Side-chain edits in a minibinder against ribosomal protein bL17

An arginine stood out from a helix of the target, offering a positive charge at its tip and a long stem for other side chains to lie against. The target was bL17, a protein of the large ribosomal subunit from Candidatus Saccharibacteria, and its partner was a helical minibinder of 64 residues. Every structure here was predicted, and every outcome was inferred from those predictions rather than measured.

Target sequence: MHRHGYKGRKFGRERDQRRALLKGLATSLVIHGKIETTLPKAKETLRYTEKLITKAKKGDLHNRRQVMAKLGNIDAANKLVDVIAPQLSKRNSGHLRVERTRIRQGDAAEMATIEFVDEIKHESEDK

Starting binder: PSLEEELIALLETKGTEPEKLAAYMAFMDRAEAEIPPTEASKAALERTHDAFMRYMKRWQAENQ

In silico complex, binder last:
Amino acid sequence: MHRHGYKGRKFGRERDQRRALLKGLATSLVIHGKIETTLPKAKETLRYTEKLITKAKKGDLHNRRQVMAKLGNIDAANKLVDVIAPQLSKRNSGHLRVERTRIRQGDAAEMATIEFVDEIKHESEDK
Amino acid sequence: PSLEEELIALLETKGTEPEKLAAYMAFMDRAEAEIPPTEASKAALERTHDAFMRYMKRWQAENQ
Repeated sequence: MHRHGYKGRKFGRERDQRRALLKGLATSLVIHGKIETTLPKAKETLRYTEKLITKAKKGDLHNRRQVMAKLGNIDAANKLVDVIAPQLSKRNSGHLRVERTRIRQGDAAEMATIEFVDEIKHESEDK
Repeated sequence: PSLEEELIALLETKGTEPEKLAAYMAFMDRAEAEIPPTEASKAALERTHDAFMRYMKRWQAENQ
């Protein structure tokens, strides 16, 4: 059969699981402003979330809907678009930073925080 | 029925927030593809989006 018949292969399912992980980490970052995870996951989350921030800063309906789809959490998407992104207008990129913190006991994983570079007021002033 | 009414009826067929969000996304993609790109159409899509947000806020409050 042709290649269309197996786009649901093991690789597709693993990609879906990785996408769900990134959605969760990005959502937590948006809600809490700072998270700790392993260094590789922090770097992945930075790339994923920077793309969403770029969309959120545009603010039109198309981009709002893309942010909503990529976060999969309506409250987090609303916060990013309506509360966080307006406070980031002074930057074109580099809205997030990753900092190594420690080596986790047990598995020696290199841990890192990911957070917004600028101070963000997390309560909405919209009506 | 208006776009808003059609959307709300569709959302009522879904039981979870992820399902409702997915339905909303598909609905809006279809509506955008089917209507002419006019200012009136953009306004209708924005009102439909706003209706979605109000619906989800009420639904979340009822389902906590």

In the starting model, the binder's second helix surrounded that arginine, target Arg65. Binder Asp29 and Glu32 formed salt bridges with it, while Tyr24, Met25 and Met28 lay against it. Binder Glu17 and Leu21 from the same helix, with His49, Phe52, Met53 and Met56 from the third, covered a largely nonpolar surface that included target Leu61, Met68 and Ile74. Each trial applied an edit to the best design so far, called the parent sequence, and was judged against it.

Trial 1. The edit p.His49Tyr scored far below the parent sequence. In the binder's third helix, histidine had rested against target Leu61 and Met68, but with tyrosine the complex could not be modelled reliably. The longer ring with its hydroxyl may have been a poor fit for that space.

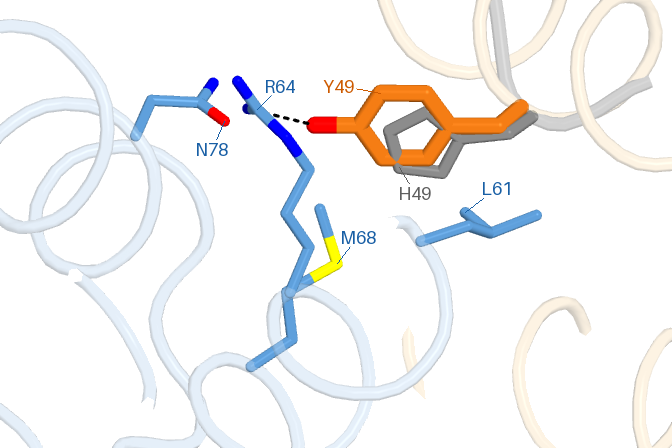
The edit p.His49Tyr, with the old side chain in gray, the new one in orange, and target Leu61, Arg64, Met68 and Asn78 in blue. Dashes in these pictures mark polar contacts in a single prediction; some don't hold up in repeat predictions, and the text doesn't count them.

Trial 2. With p.Gln60Arg, the design became a better predicted binder. Glutamine, late in the third helix, had only brushed target Asp75, whereas arginine formed a salt bridge with it. Its reach and positive charge probably outweighed the loss of a backbone hydrogen bond between binder Met25 and target Arg65. The edit was carried forward.

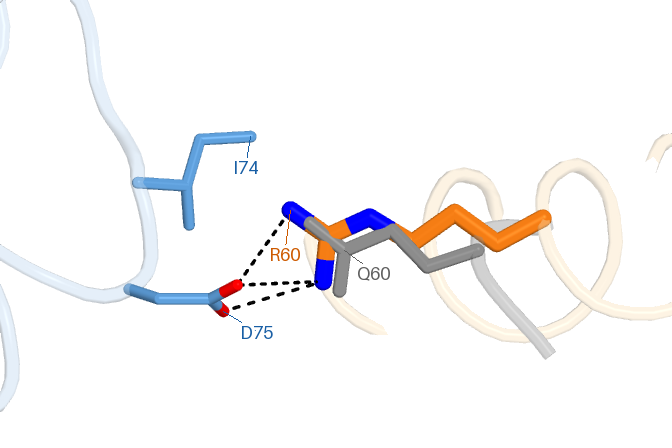
The edit p.Gln60Arg beside target Ile74 and Asp75.

Trial 3. The edit p.His49Arg was computed to be strongly unfavorable. Histidine's packing against target Leu61 and Met68 gave way to an uncertain placement of the whole binder. A long, charged chain was plausibly a poor substitute for a compact ring beside these nonpolar residues, particularly with target Arg64 nearby.

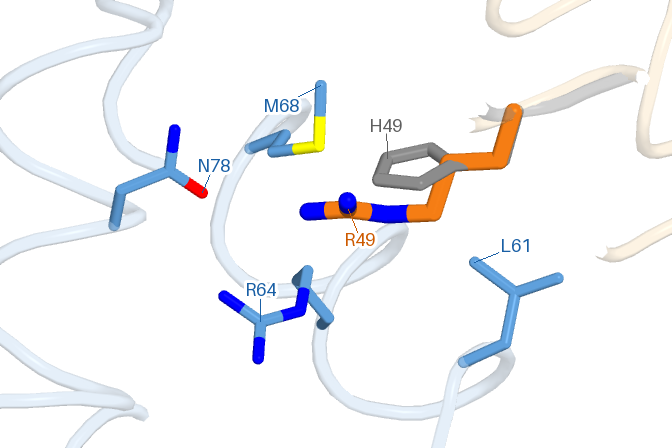
The edit p.His49Arg laid onto the earlier pose, with target Leu61, Arg64, Met68 and Asn78.

Trial 4. The edit p.Glu32Arg made a much poorer predicted binder. This second-helix glutamate had paired with target Arg65, and no dependable binding arrangement emerged once its charge was reversed. The likely cause was the loss of the salt bridge, compounded by repulsion between arginines.

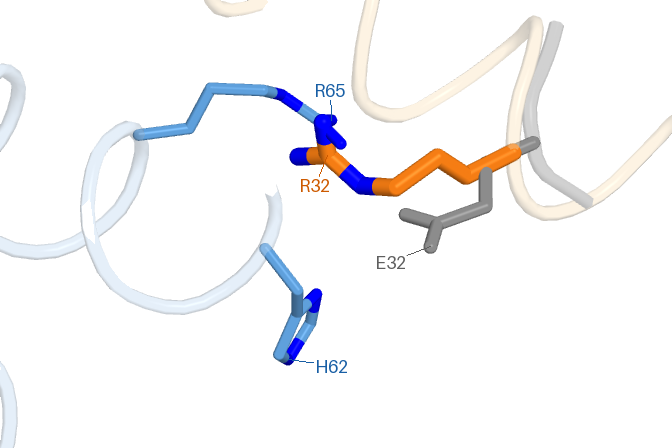
The edit p.Glu32Arg laid onto the earlier pose, with target His62 and Arg65.

Trial 5. The variant carrying p.Leu45Asp scored below the parent sequence. Both residues at this third-helix position only grazed target Leu61, so the contacts did not explain the drop. Leucine favors a helix more than aspartate does, and may have supported the binder's own fold better.

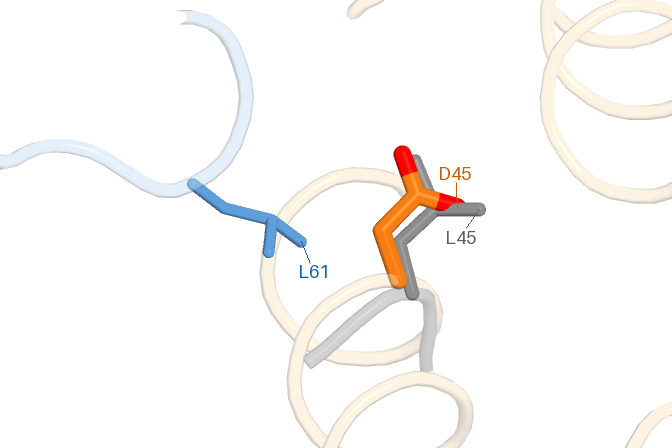
The edit p.Leu45Asp near target Leu61.

Trial 6. For p.Tyr24Trp, the computed effect was highly unfavorable. Tyrosine in the second helix had lain against target Arg65 and Met68, while the tryptophan variant could not be placed with confidence. Both residues are aromatic, but the broader double ring may have been too bulky here.

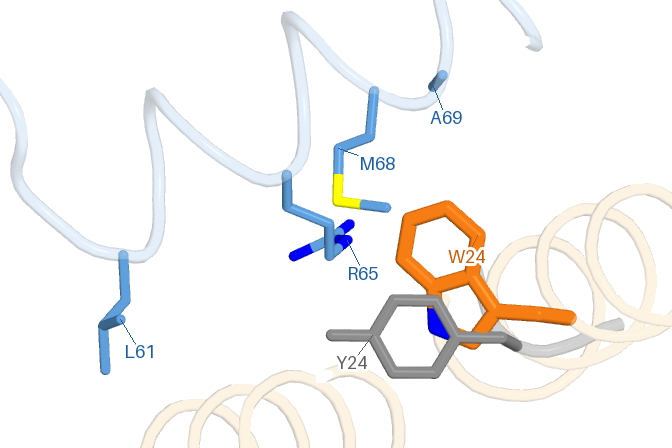
The edit p.Tyr24Trp among target Leu61, Arg65, Met68 and Ala69.

Trial 7. The edit p.Leu45Val gave a poorer predicted binder. Valine kept leucine's faint contact with target Leu61 and also brushed Arg65, which offered no clear explanation. Like aspartate, valine is smaller than leucine and less suited to a helix, so nonpolar character alone was apparently not enough.

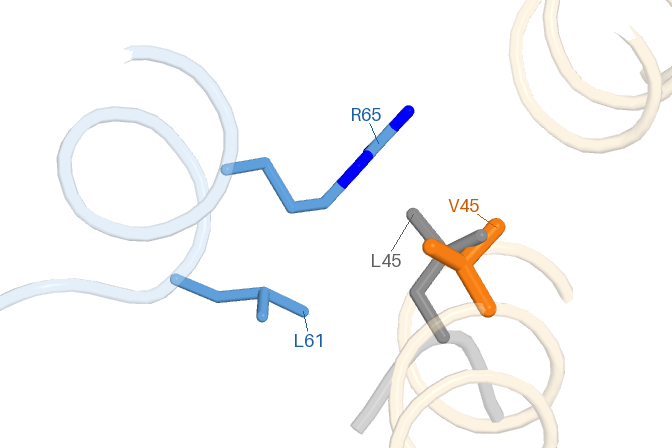
The edit p.Leu45Val near target Leu61 and Arg65.

Trial 8. With p.Arg60Leu, the design scored far below the parent sequence. The salt bridge to target Asp75 disappeared, and leucine found no consistent contact in its place. Binder Met25 regained its backbone hydrogen bond to target Arg65, which suggested that this bond was worth less than the charge pair.

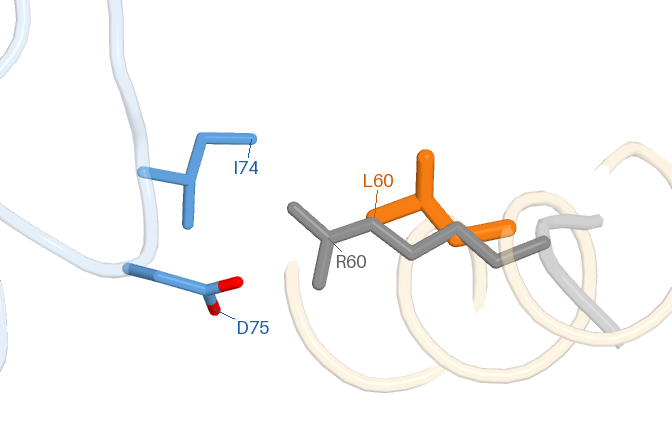
The edit p.Arg60Leu with target Ile74 and Asp75.

Trial 9. The edit p.Lys20Leu scored above the parent sequence and was kept alongside Arg60. Neither lysine nor leucine at this second-helix position touched the target consistently, so the contacts left the gain unexplained. Leucine may have steadied the helix that presented binder Leu21 and Tyr24 to the target.

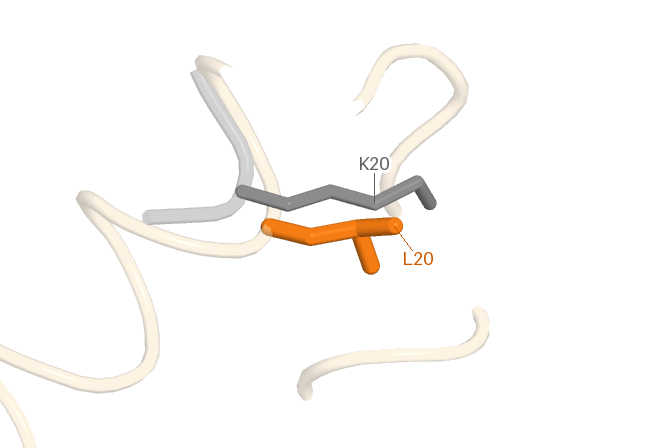
The edit p.Lys20Leu, with no target residue close enough to be drawn.

Trial 10. The edit p.Glu17Ile was computed to be very unfavorable. In the parent sequence, this second-helix glutamate now only skimmed target Ile74, and isoleucine did no more. Elsewhere, binder Met53 lost its packing against target Met68. Placing a nonpolar side chain near a nonpolar target residue had not produced a closer fit.

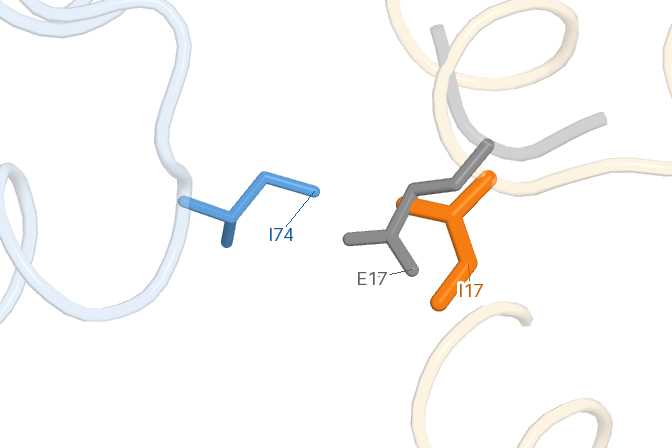
The edit p.Glu17Ile beside target Ile74.

Trial 11. The variant with p.Glu17Phe was a far poorer predicted binder. Glutamate's light touch on target Ile74 was replaced by a model too uncertain to read. So slight a contact could not account for the size of the loss, though removing the negative charge may have mattered.

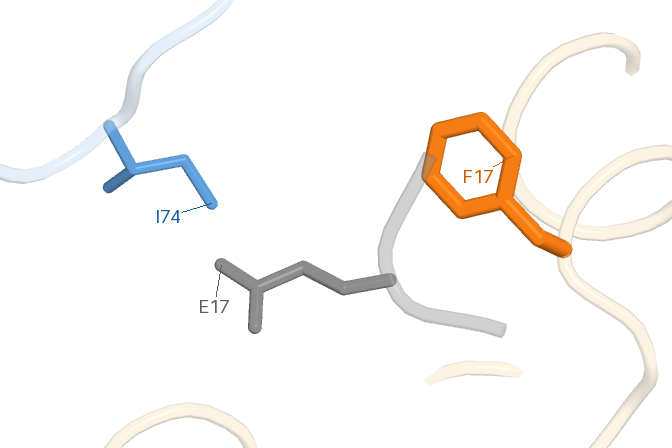
The edit p.Glu17Phe laid onto the earlier pose, with target Ile74.

Trial 12. The edit p.Glu17Met scored far below the parent sequence. Methionine is flexible and close to glutamate in length, yet it yielded no trustworthy complex where glutamate had grazed target Ile74. This argued against branching or ring bulk as the sole problem at this position.

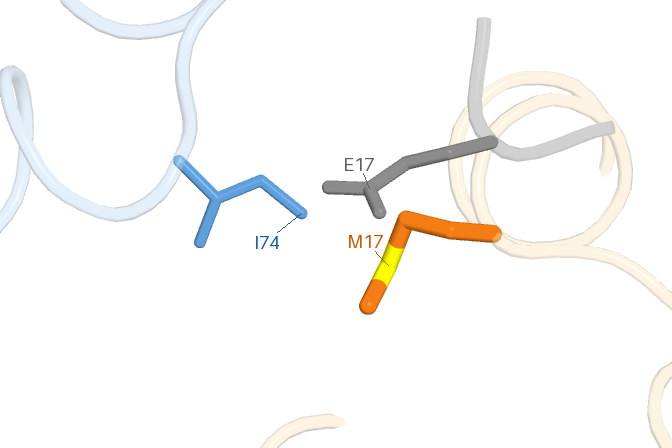
The edit p.Glu17Met near target Ile74.

Trial 13. The effect of p.Phe52Leu was computed to be strongly unfavorable. Phenylalanine in the third helix had pressed against target Ile74, and with leucine the binder's position became uncertain. The smaller side chain probably could not reproduce the broad, flat packing surface of the ring.

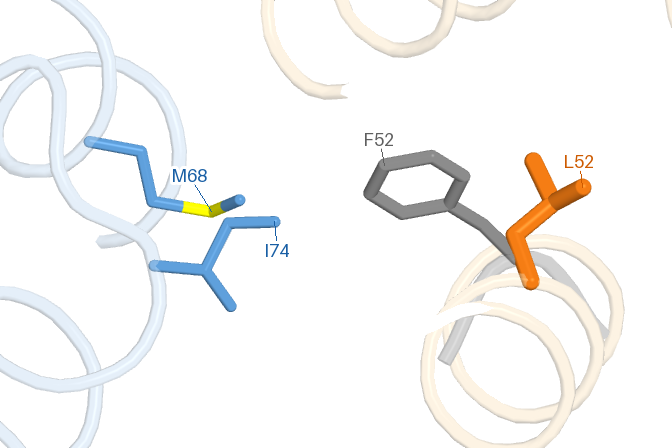
The edit p.Phe52Leu with target Met68 and Ile74.

Trial 14. The edit p.His49Asp produced a much poorer predicted binder. Histidine leaned on target Leu61 in the parent sequence, whereas aspartate gave no reliable arrangement. A short carboxylate offers little packing surface and is costly to shield from water, which may have made it a poor neighbor for leucine.

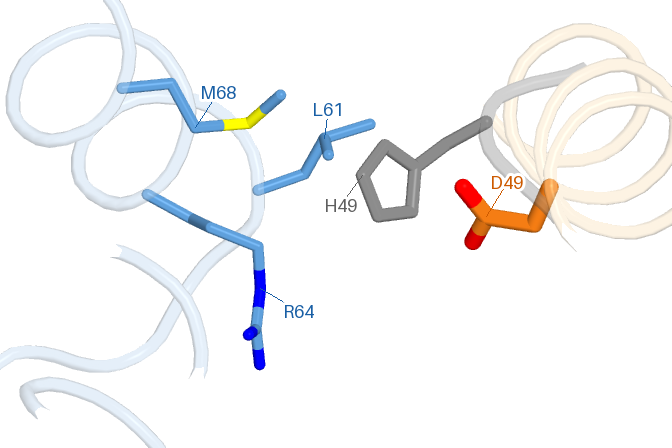
The edit p.His49Asp laid onto the earlier pose, with target Leu61, Arg64 and Met68.

Trial 15. The design carrying p.Arg60Met scored far below the parent sequence. Methionine lay against target Ile74 and Asp75, but the salt bridge to Asp75 was gone and the binder shifted. Taken with glutamine and leucine, this implied that the position needed positive charge as well as reach.

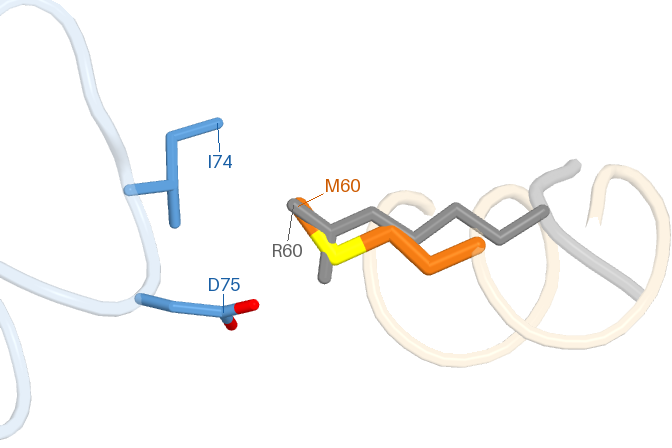
The edit p.Arg60Met beside target Ile74 and Asp75.

Trial 16. The edit p.Glu17Ser was computed to be highly unfavorable. Glutamate had made only a marginal contact with target Ile74, yet the serine variant had no convincing placement. Since a small polar residue had fared badly along with the nonpolar ones, the carboxylate seemed important, perhaps through longer-range attraction or interactions within the binder.

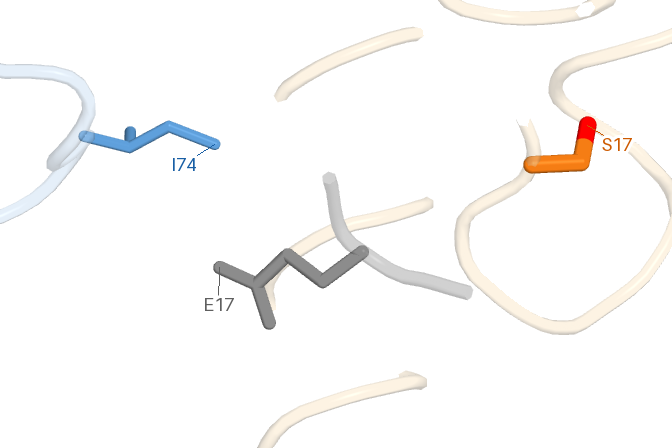
The edit p.Glu17Ser laid onto the earlier pose, with target Ile74.

Trial 17. With p.His49Phe, the design was a poorer predicted binder. Phenylalanine kept histidine's contact with target Leu61 and added Arg64 and Met68. Binder Glu46 also settled against target Leu61, while binder Met53 lost its packing on target Met68. Wider contact therefore brought no advantage. The setback was milder than for the other replacements here, suggesting that a compact ring fitted best.

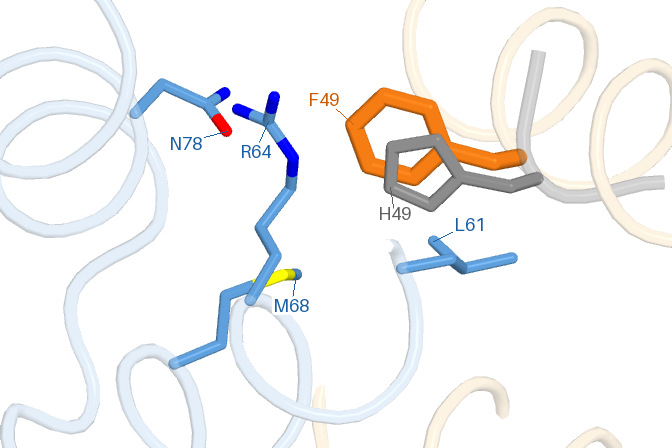
The edit p.His49Phe among target Leu61, Arg64, Met68 and Asn78.

Trial 18. The edit p.Met25Leu was computed to be favorable and joined the parent sequence. Methionine in the second helix had rested on target Arg65, and leucine kept that contact while reaching Met68 and Ala69. Binder Leu21 gained packing against target Met68 as binder Met53 lost it. The branched side chain probably matched this nonpolar patch more closely.

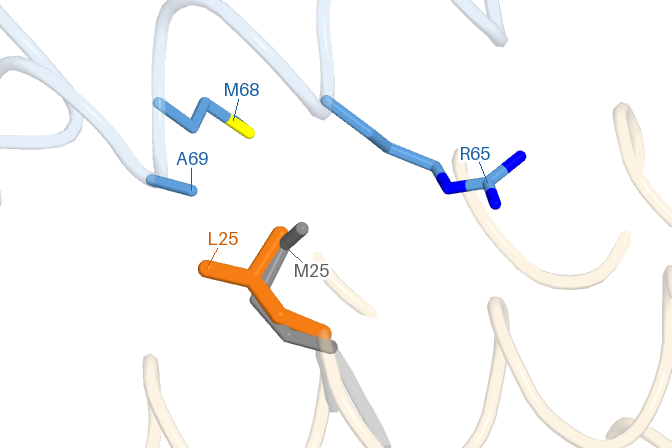
The edit p.Met25Leu with target Arg65, Met68 and Ala69.

Trial 19. The edit p.Glu32Pro scored far below the parent sequence. Glutamate had both touched and hydrogen-bonded to target His62 while holding its salt bridge with Arg65. Proline made no lasting target contact, and the binder moved. As with arginine here, losing the acidic group was a likely cause, and proline may also have distorted the second helix.

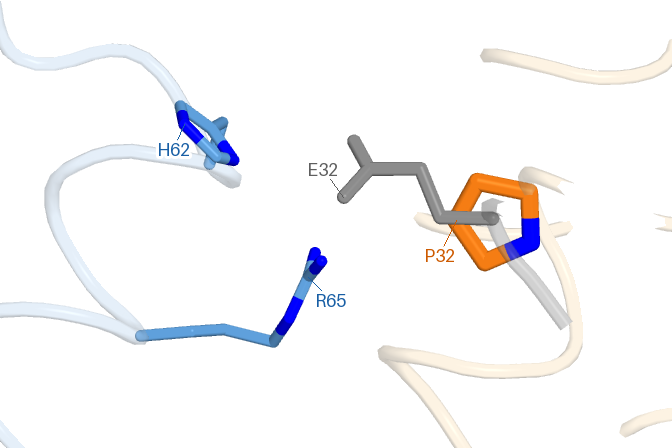
The edit p.Glu32Pro near target His62 and Arg65.

The best design overall carried p.Lys20Leu/p.Met25Leu/p.Gln60Arg. It scored far above the starting binder, and its interface was predicted with confidence.

Final binder: PSLEEELIALLETKGTEPELLAAYLAFMDRAEAEIPPTEASKAALERTHDAFMRYMKRWRAENQ

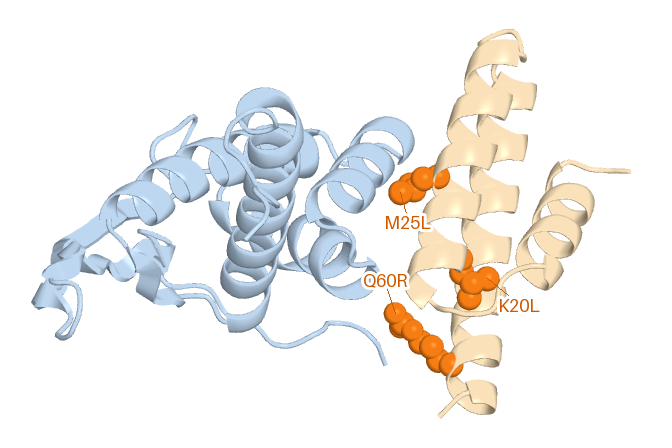
The whole final complex, with the target in pale blue, the binder in pale orange and the side chains that differ from the start as orange spheres.

The predictions favored a binder that met the target's charges with opposite ones. Acidic side chains at binder positions 29 and 32 paired with target Arg65, and Glu32 also engaged target His62. Arginine at binder position 60 paired with target Asp75, a role that none of the neutral residues tried there could fill.

Around those charge pairs, the models favored closely fitted packing. Binder Tyr24, Leu25 and Met28 lined target Arg65, with Leu25 extending to target Met68 and Ala69. Binder Leu21 covered target Met68, Gly72 and Ile74, and binder Phe52, Met53 and Met56 gathered around the same isoleucine. The compact ring of binder His49 suited target Leu61. Of these interface positions, 21, 28, 29, 53 and 56 were never varied, so their roles rested on modelled contacts alone. The predictions also preferred binder Glu17, Leu20 and Leu45, despite little or no contact with the target.

The edits to avoid, on this computed evidence, were those that removed or reversed the charge at binder positions 17, 32 or 60, enlarged Tyr24, shrank Phe52 or Leu45, or replaced His49. Matching charge and shape appeared to matter more than simply adding nonpolar surface.